Student: The target is a GatB/YqeY domain-containing protein from Eubacteriales, with this sequence: MSLRERLNQDLKDAMRAKDQARMTVIRGIKAAILEAETKSQRTTLDEDAIIGVIAKEVKERKETLPEFERGGRLDLVEKLQTEIHILEEYLPTPLTPEEVQALIAEAIRETGASGPRDMGRVMGWLSPKIRGRADGRAVSELVKAQLQGA

The starting minibinder is: SILAYARRWFRLYLREFRRRPPRPDERKEFRKIVKEIRRDVRKIAKEFRKSSGSSSSPSAEKAARYEIRQLFRRTFWAFFERLEERRERRRRR

Structure prediction before any mutation:
């Protein structure tokens, strides 16, 4: 079953269960897919691209949480946390910190990276392997630290 | 600006609406939705300016941009769902 078919079926199931939070999240994913496809005009997103869209939706909500906390919008904080949980059900299993470190070490070996100027090459190797499984910014900071420390 | 950000989203959803030639009733309905969104965007922009007047921060703008994006999604998703249901019924006749 494709991710699009799964999203369609899960929306029907959420509607039958009257699960408003899930309905909102699934509709949001479908809207985000539409937005991405409309910007491209020619591209129907494949499964990997849809995973990237969902990962971006999670990242944006996580980054927005502190701003709503500071603004006293605690109703939105709770809503965002619920939405993040539901969105993450559609992503592959997160990498453990140990798995992330192992991938970084492998990326540095495989690219022959020796310093900060090699950052783009290392992240290019890592990007498809961490998509939807780790925060790219956090990984890039770890890579940067290792390339500077070496 | 907040208003420039909203205009970019409006252009995107307008382009999607026009991909399949809309019927006159669908165009009329779309125009009503545009009026509603403009009103709500102005409300969000006004609230952002009130926050900026006391203590401006990038976080307040980020929150306002997030609210505008969700406003567009909620409003246009509901409209596109109704449009698809209407077109589906026409195919079954």
């Amino acid at each position: 079953m494709s991710l699009r078919e799964r999203l369609n079926q899960d929306l029907k199931d959420a509607m039958r269960a009257k699960d408003q939070a899930r309905m909102t999240v699934i509709r949001g994913i479908k809207a985000a897919i539409l937005e991405a496809e409309t910007k491209s005009q020619r591209t129907t997103l494949d499964e990997d691209a849809i995973i990237g869209v969902i990962a971006k939706e999670v990242k944006e909500r996580k980054e927005t949480l502190p701003e709503f906390e500071r603004g006293g919008r605690l109703d939105l904080v709770e809503k965002l946390q619920t939405e993040i949980h539901i969105l993450e059900e559609y992503l592959p299993t997160p990498l453990t910190p140990e798995e992330v470190q192992a991938l970084i070490a492998e990326a540095i070996r495989e690219t022959g990276a020796s310093g900060p100027r090699d950052m783009g090459r290392v992240m290019g190797w890592l990007s498809p392997k961490i998509r939807g499984r780790a925060d790219g910014r956090a990984v890039s900071e770890l890579v940067k630290a290792q390339l500077q420390g070496a | 600006s907040i208003l420039a950000y909203a205009r970019r989203w409006f252009r995107l959803y307008l382009r999607e609406f026009r991909r399949r030639p809309p019927r006159p009733d669908e165009r009329k309905e779309f125009r009503k939705i545009v009026k509603e969104i403009r009103r709500d965007v102005r409300k969000i922009a006004k609230e952002f300016r009130k926050s900026s007047g006391s203590s401006s921060s990038p976080s307040a703008e980020k929150a306002a941009r997030y609210e505008i994006r969700q406003l567009f999604r909620r409003t246009f998703w509901a409209f596109f769902e109704r449009l698809e249901e209407r077109r589906e019924r026409r195919r079954r006749r």

Where do they meet?

Tutor: Mostly on the target's helices. The binder's first helix lies against target L34, E35 and T38. Its third runs from target R27 and A31, past charged E57, E60 and R61, to hydrophobic F68 and L80 and a loop carrying R73. All structures and outcomes here are computed predictions, untested by experiment.

Student: We compare each mutant with the template, the best binder so far. What does L12V+E81L do?

Tutor: Predicted affinity falls. Binder L12 rests on target E35, T38 and K39, and the shorter valine loses that hold. Leucine at 81 gives up a salt bridge to target R27 and only grazes K30. Binder Y13 also loses its hydrogen bond to target E35.

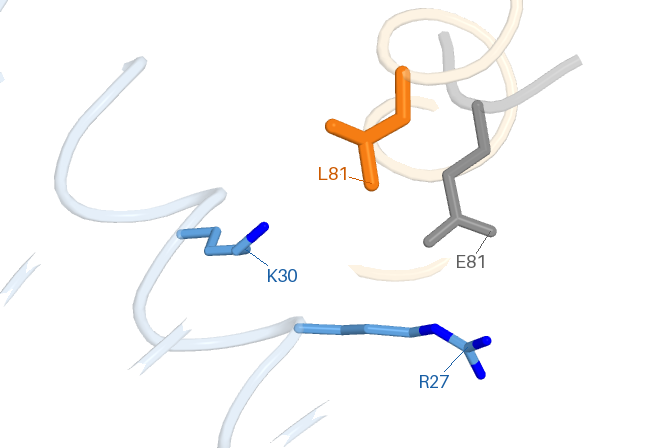
E81L beside target R27 and K30, with the old side chain gray, the new one orange and target residues blue. Each close-up shows one of several predicted models, with close polar atoms joined by dashes; the discussion ignores those that don't recur across predictions.

Student: And R73G+E81R?

Tutor: It is predicted to be very harmful, leaving no reliable bound arrangement. Glycine removes binder R73's salt bridges to target E35 and E57, while arginine at 81 would face the like charge of target R27. Either could be responsible.

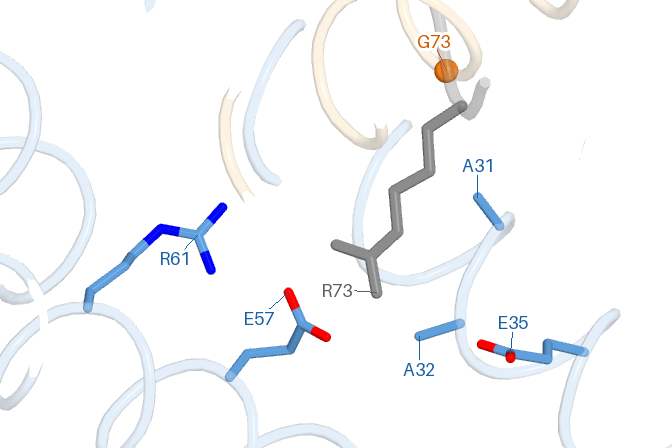
R73G with target A31, E35, E57 and R61.

Student: What about R15N+Q70W?

Tutor: The modelled interaction gets weaker. Binder R15 hydrogen-bonds to the backbone of target T38 and touches Q41, whereas asparagine makes no lasting contact. Tryptophan at 70 finds target T24 and G28, but that packing apparently does not compensate.

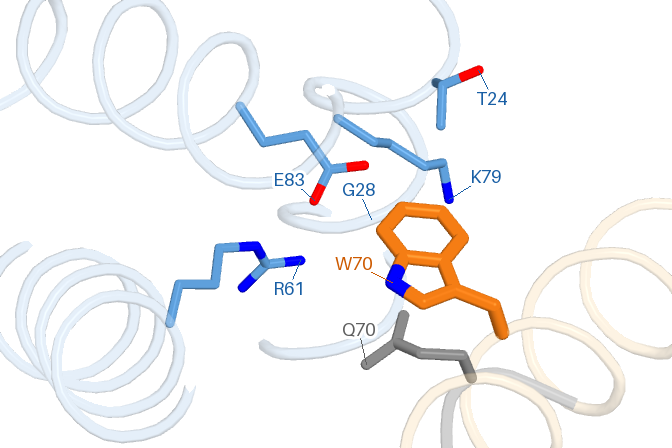
Q70W with target T24, G28 and R61.

Student: How does Y13H+A63M fare?

Tutor: Predicted affinity is lower. Histidine, with its shorter reach, loses the tyrosine's hydrogen bond and packing with target E35. Methionine at 63 keeps alanine's contact with target F68 and adds E67, so the loss at 13 seems the likelier cause.

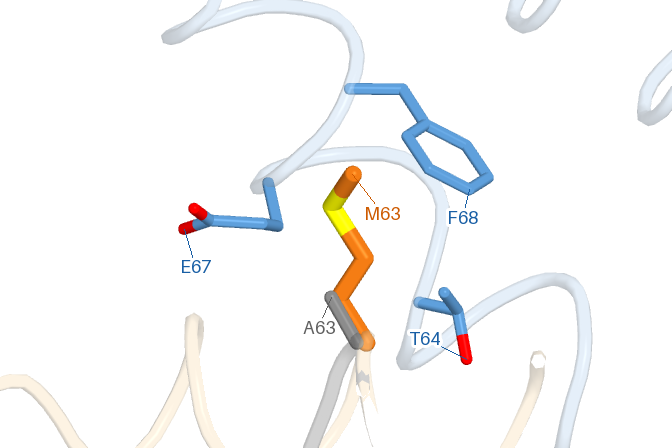
A63M with target T64, E67 and F68.

Student: What happens with E16Y+R19S?

Tutor: The pair is predicted to be harmless. Binder E16 lies on target L34 and hydrogen-bonds to T38, while tyrosine only brushes them. Position 19 has no stable contact either way. A new salt bridge from binder R69 to target E57 may offset the loss.

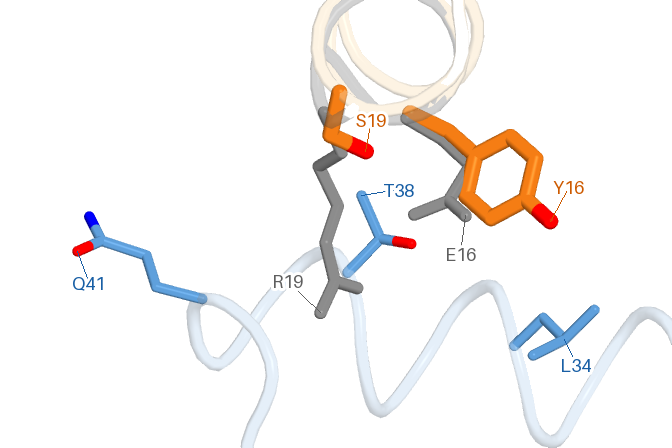
E16Y+R19S with target L34, T38 and Q41.

Student: And L12R+E67R?

Tutor: Predicted affinity hardly moves. Arginine at 12 stays on target E35 and hydrogen-bonds to its backbone. At binder 67, a salt bridge to target R73 gives way to like charges, but arginine's long stem lies on target F68 and L76, and binder E47 pairs with target R73 instead.

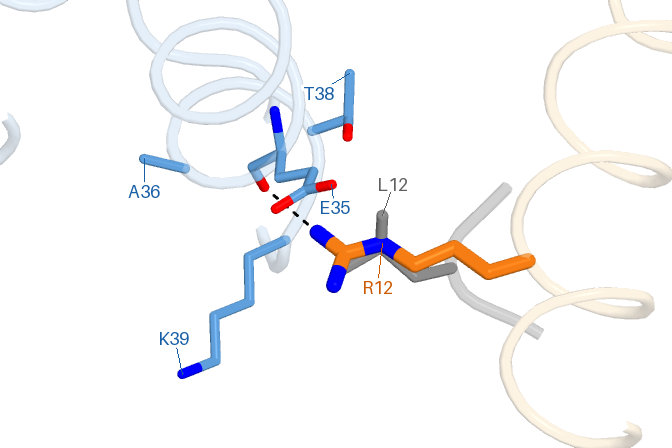
L12R with target E35, T38 and K39.

Student: What does W77Q+E81Y do?

Tutor: The modelled interaction is about as strong as before. Binder W77 covers target R27, K30 and A31, and glutamine keeps only A31. Tyrosine at 81 loses the bridge to R27. Neither original residue seems essential, though binder Y66 and R69 gain contacts that may compensate.

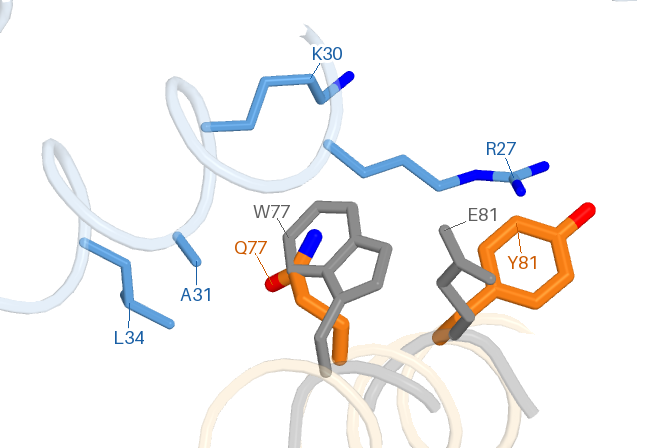
W77Q+E81Y with target R27, K30 and A31.

Student: How about L12Q+R73N?

Tutor: The modelled interface deteriorates. Glutamine at 12 still touches target E35, but neutral asparagine at 73 gives up the bridges to E35 and E57 and sits against target R27. Binder Y13 lets go of E35 too, so the loss may center on that acidic patch.

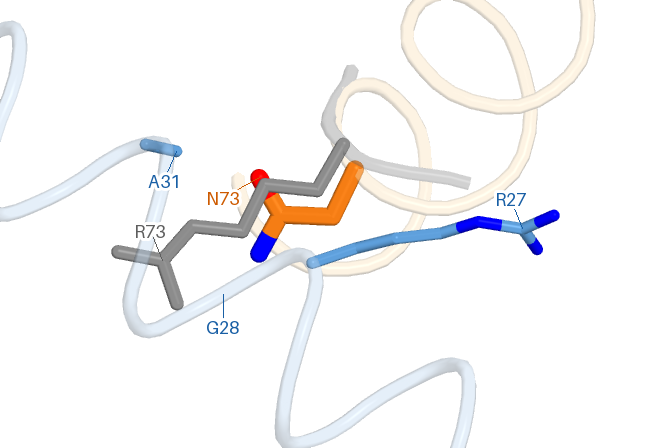
R73N, with the old binder laid onto the new pose, near target R27, G28 and A31.

Student: And L12N+E16D?

Tutor: This mutant is predicted to be harmful. Neither new side chain holds on to the target stretch from L34 to K39. Aspartate keeps glutamate's charge but is shorter, which suggests that reach matters along this helix.

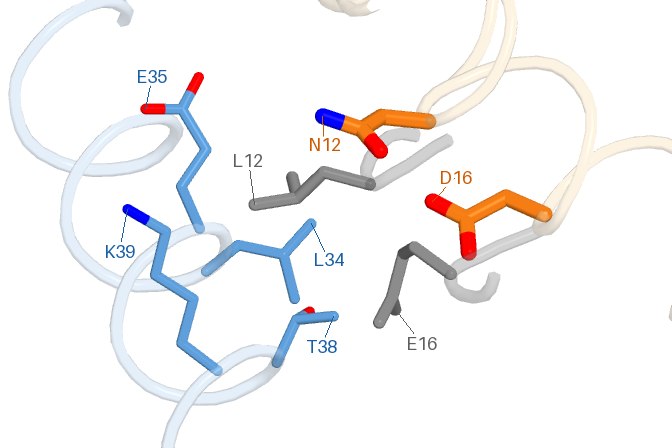
L12N+E16D with target L34, E35, T38 and K39.

Student: What comes of Y66W+E67Q?

Tutor: Predicted affinity is essentially unchanged. Tryptophan keeps tyrosine's contacts with target F68 and L80 and extends to R61 and T64. Glutamine at 67 trades the bridge to target R73 for packing on F68. The gains and losses may cancel.

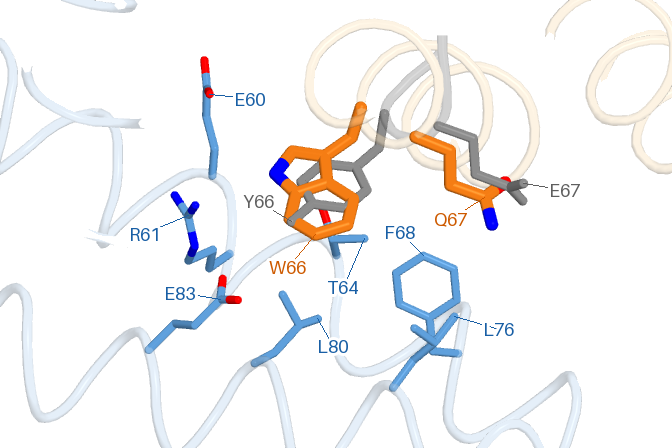
Y66W+E67Q with target R61, T64, F68 and L80.

Student: And Y66F+R74V?

Tutor: Predicted affinity rises, and this becomes the template. Phenylalanine sits against target R61, T64, F68 and L80, where a ring without a hydroxyl may suit the hydrophobic surface. Valine replaces an arginine with no stable partner and grazes target T24. Tryptophan at 66 reaches the same residues with no overall gain, so those contacts alone do not explain the result, and either substitution may contribute.

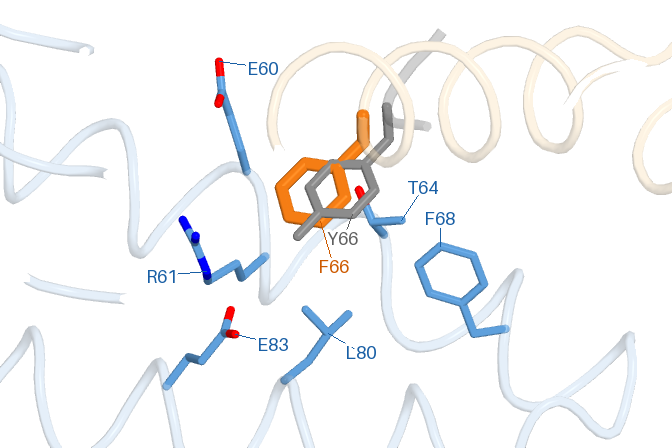
Y66F with target R61, T64, F68 and L80.

Student: On that template, what does A63I+W77Y do?

Tutor: It is predicted to be harmless but no help, so the template stays. Isoleucine touches target E67 and F68, as alanine now does. Tyrosine at 77 keeps target K30 and exchanges R27 for A31 and L34.

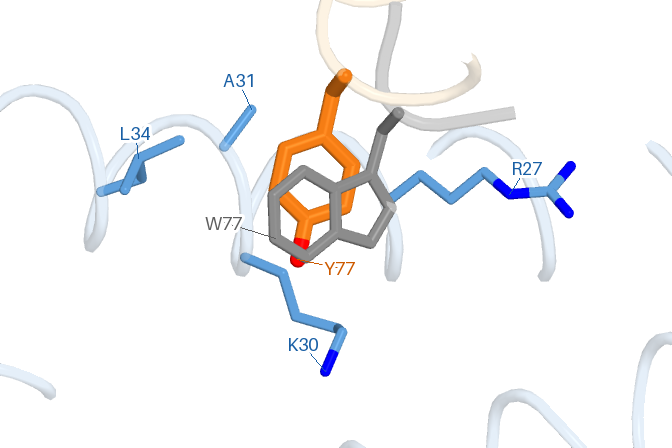
W77Y with target R27, K30, A31 and L34.

Student: What about E67R+W77Q?

Tutor: The modelled interface improves, and both substitutions are carried forward. Binder R67 keeps the contact with target F68 and adds L76, although it loses the bridge to target R73 and sits near that like charge. Glutamine at 77 keeps tryptophan's contacts with target R27 and K30, and a polar side chain may suit those charged neighbors. Each appears earlier in a neutral mutant, so the gain may depend on the pairing or the new template.

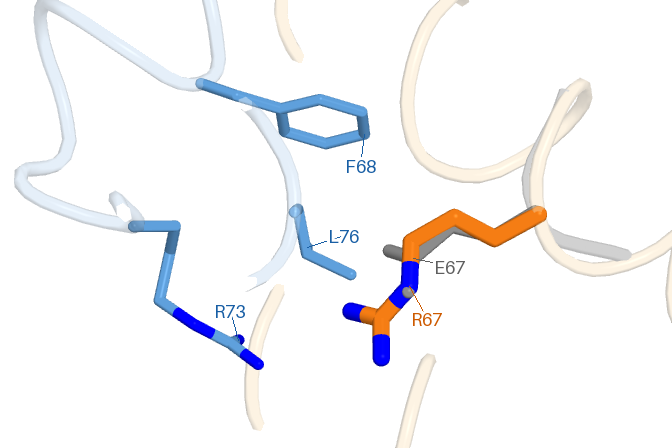
E67R with target F68, R73 and L76.

Student: And K46A+A60Q?

Tutor: Predicted affinity stays about level, so neither is kept. Binder 46, on the second helix, has no lasting target contact before or after. Glutamine at 60 rests on target E67, which alanine only skims, with no evident benefit.

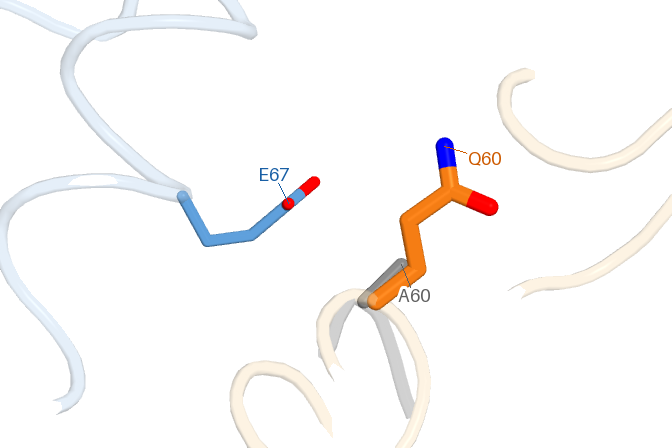
A60Q with target E67.

Student: What does A60G+R73I do?

Tutor: The modelled interaction gets much weaker, and the binder shifts. Isoleucine lies on target R27, G28 and A31 but cannot replace arginine's bridges to E35 and E57. The links from binder Y13 to target E35 and from binder E47 to target R73 also break. Glycine at 60 loses a faint contact and may loosen its helix.

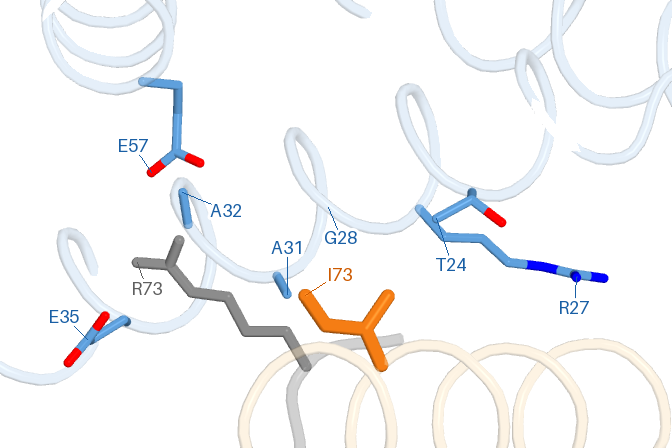
R73I with target R27, G28, A31, E35 and E57.

Student: Which design is best overall?

Tutor: The one carrying Y66F+R74V+E67R+W77Q. Its interface is confidently modelled, and its predicted affinity is much higher than at the start. Its sequence is: SILAYARRWFRLYLREFRRRPPRPDERKEFRKIVKEIRRDVRKIAKEFRKSSGSSSSPSAEKAARFRIRQLFRVTFQAFFERLEERRERRRRR

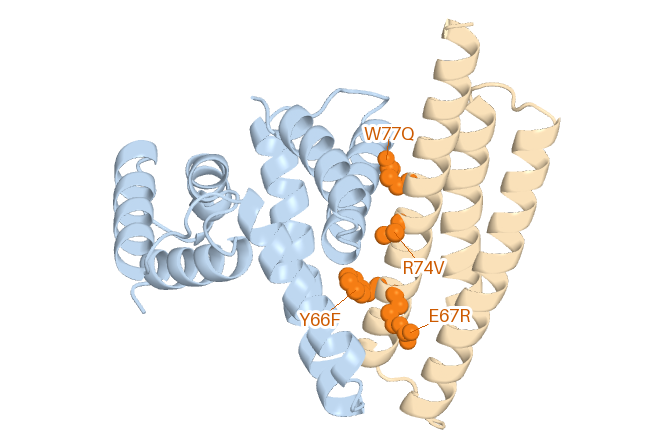
The final complex, with the target pale blue, the binder pale orange and side chains that differ from the start as orange spheres.

Student: What does this target want from a binder?

Tutor: The predictions most clearly favor arginine at binder 73, bridging target E35 and E57. Every mutant replacing it fares worse, though each carries a second substitution. Binder W9 and Y13 also meet target E35, with tyrosine supplying a hydrogen bond.

Around target F68, L76 and L80, they favor nonpolar packing, provided by phenylalanine at binder 66 and the stem of arginine at 67. Near target T24, R27 and K30, the best design has a small hydrophobic valine at 74, a polar glutamine at 77 and an acidic glutamate at 81, although 77 and 81 tolerate some change.

The predictions argue against removing the positive charge at binder 73, probably against shortening the side chains at 12, 13, 15 and 16, and possibly against a positive charge facing target R27. Extra bulk at binder 60 or 63 shows no predicted benefit.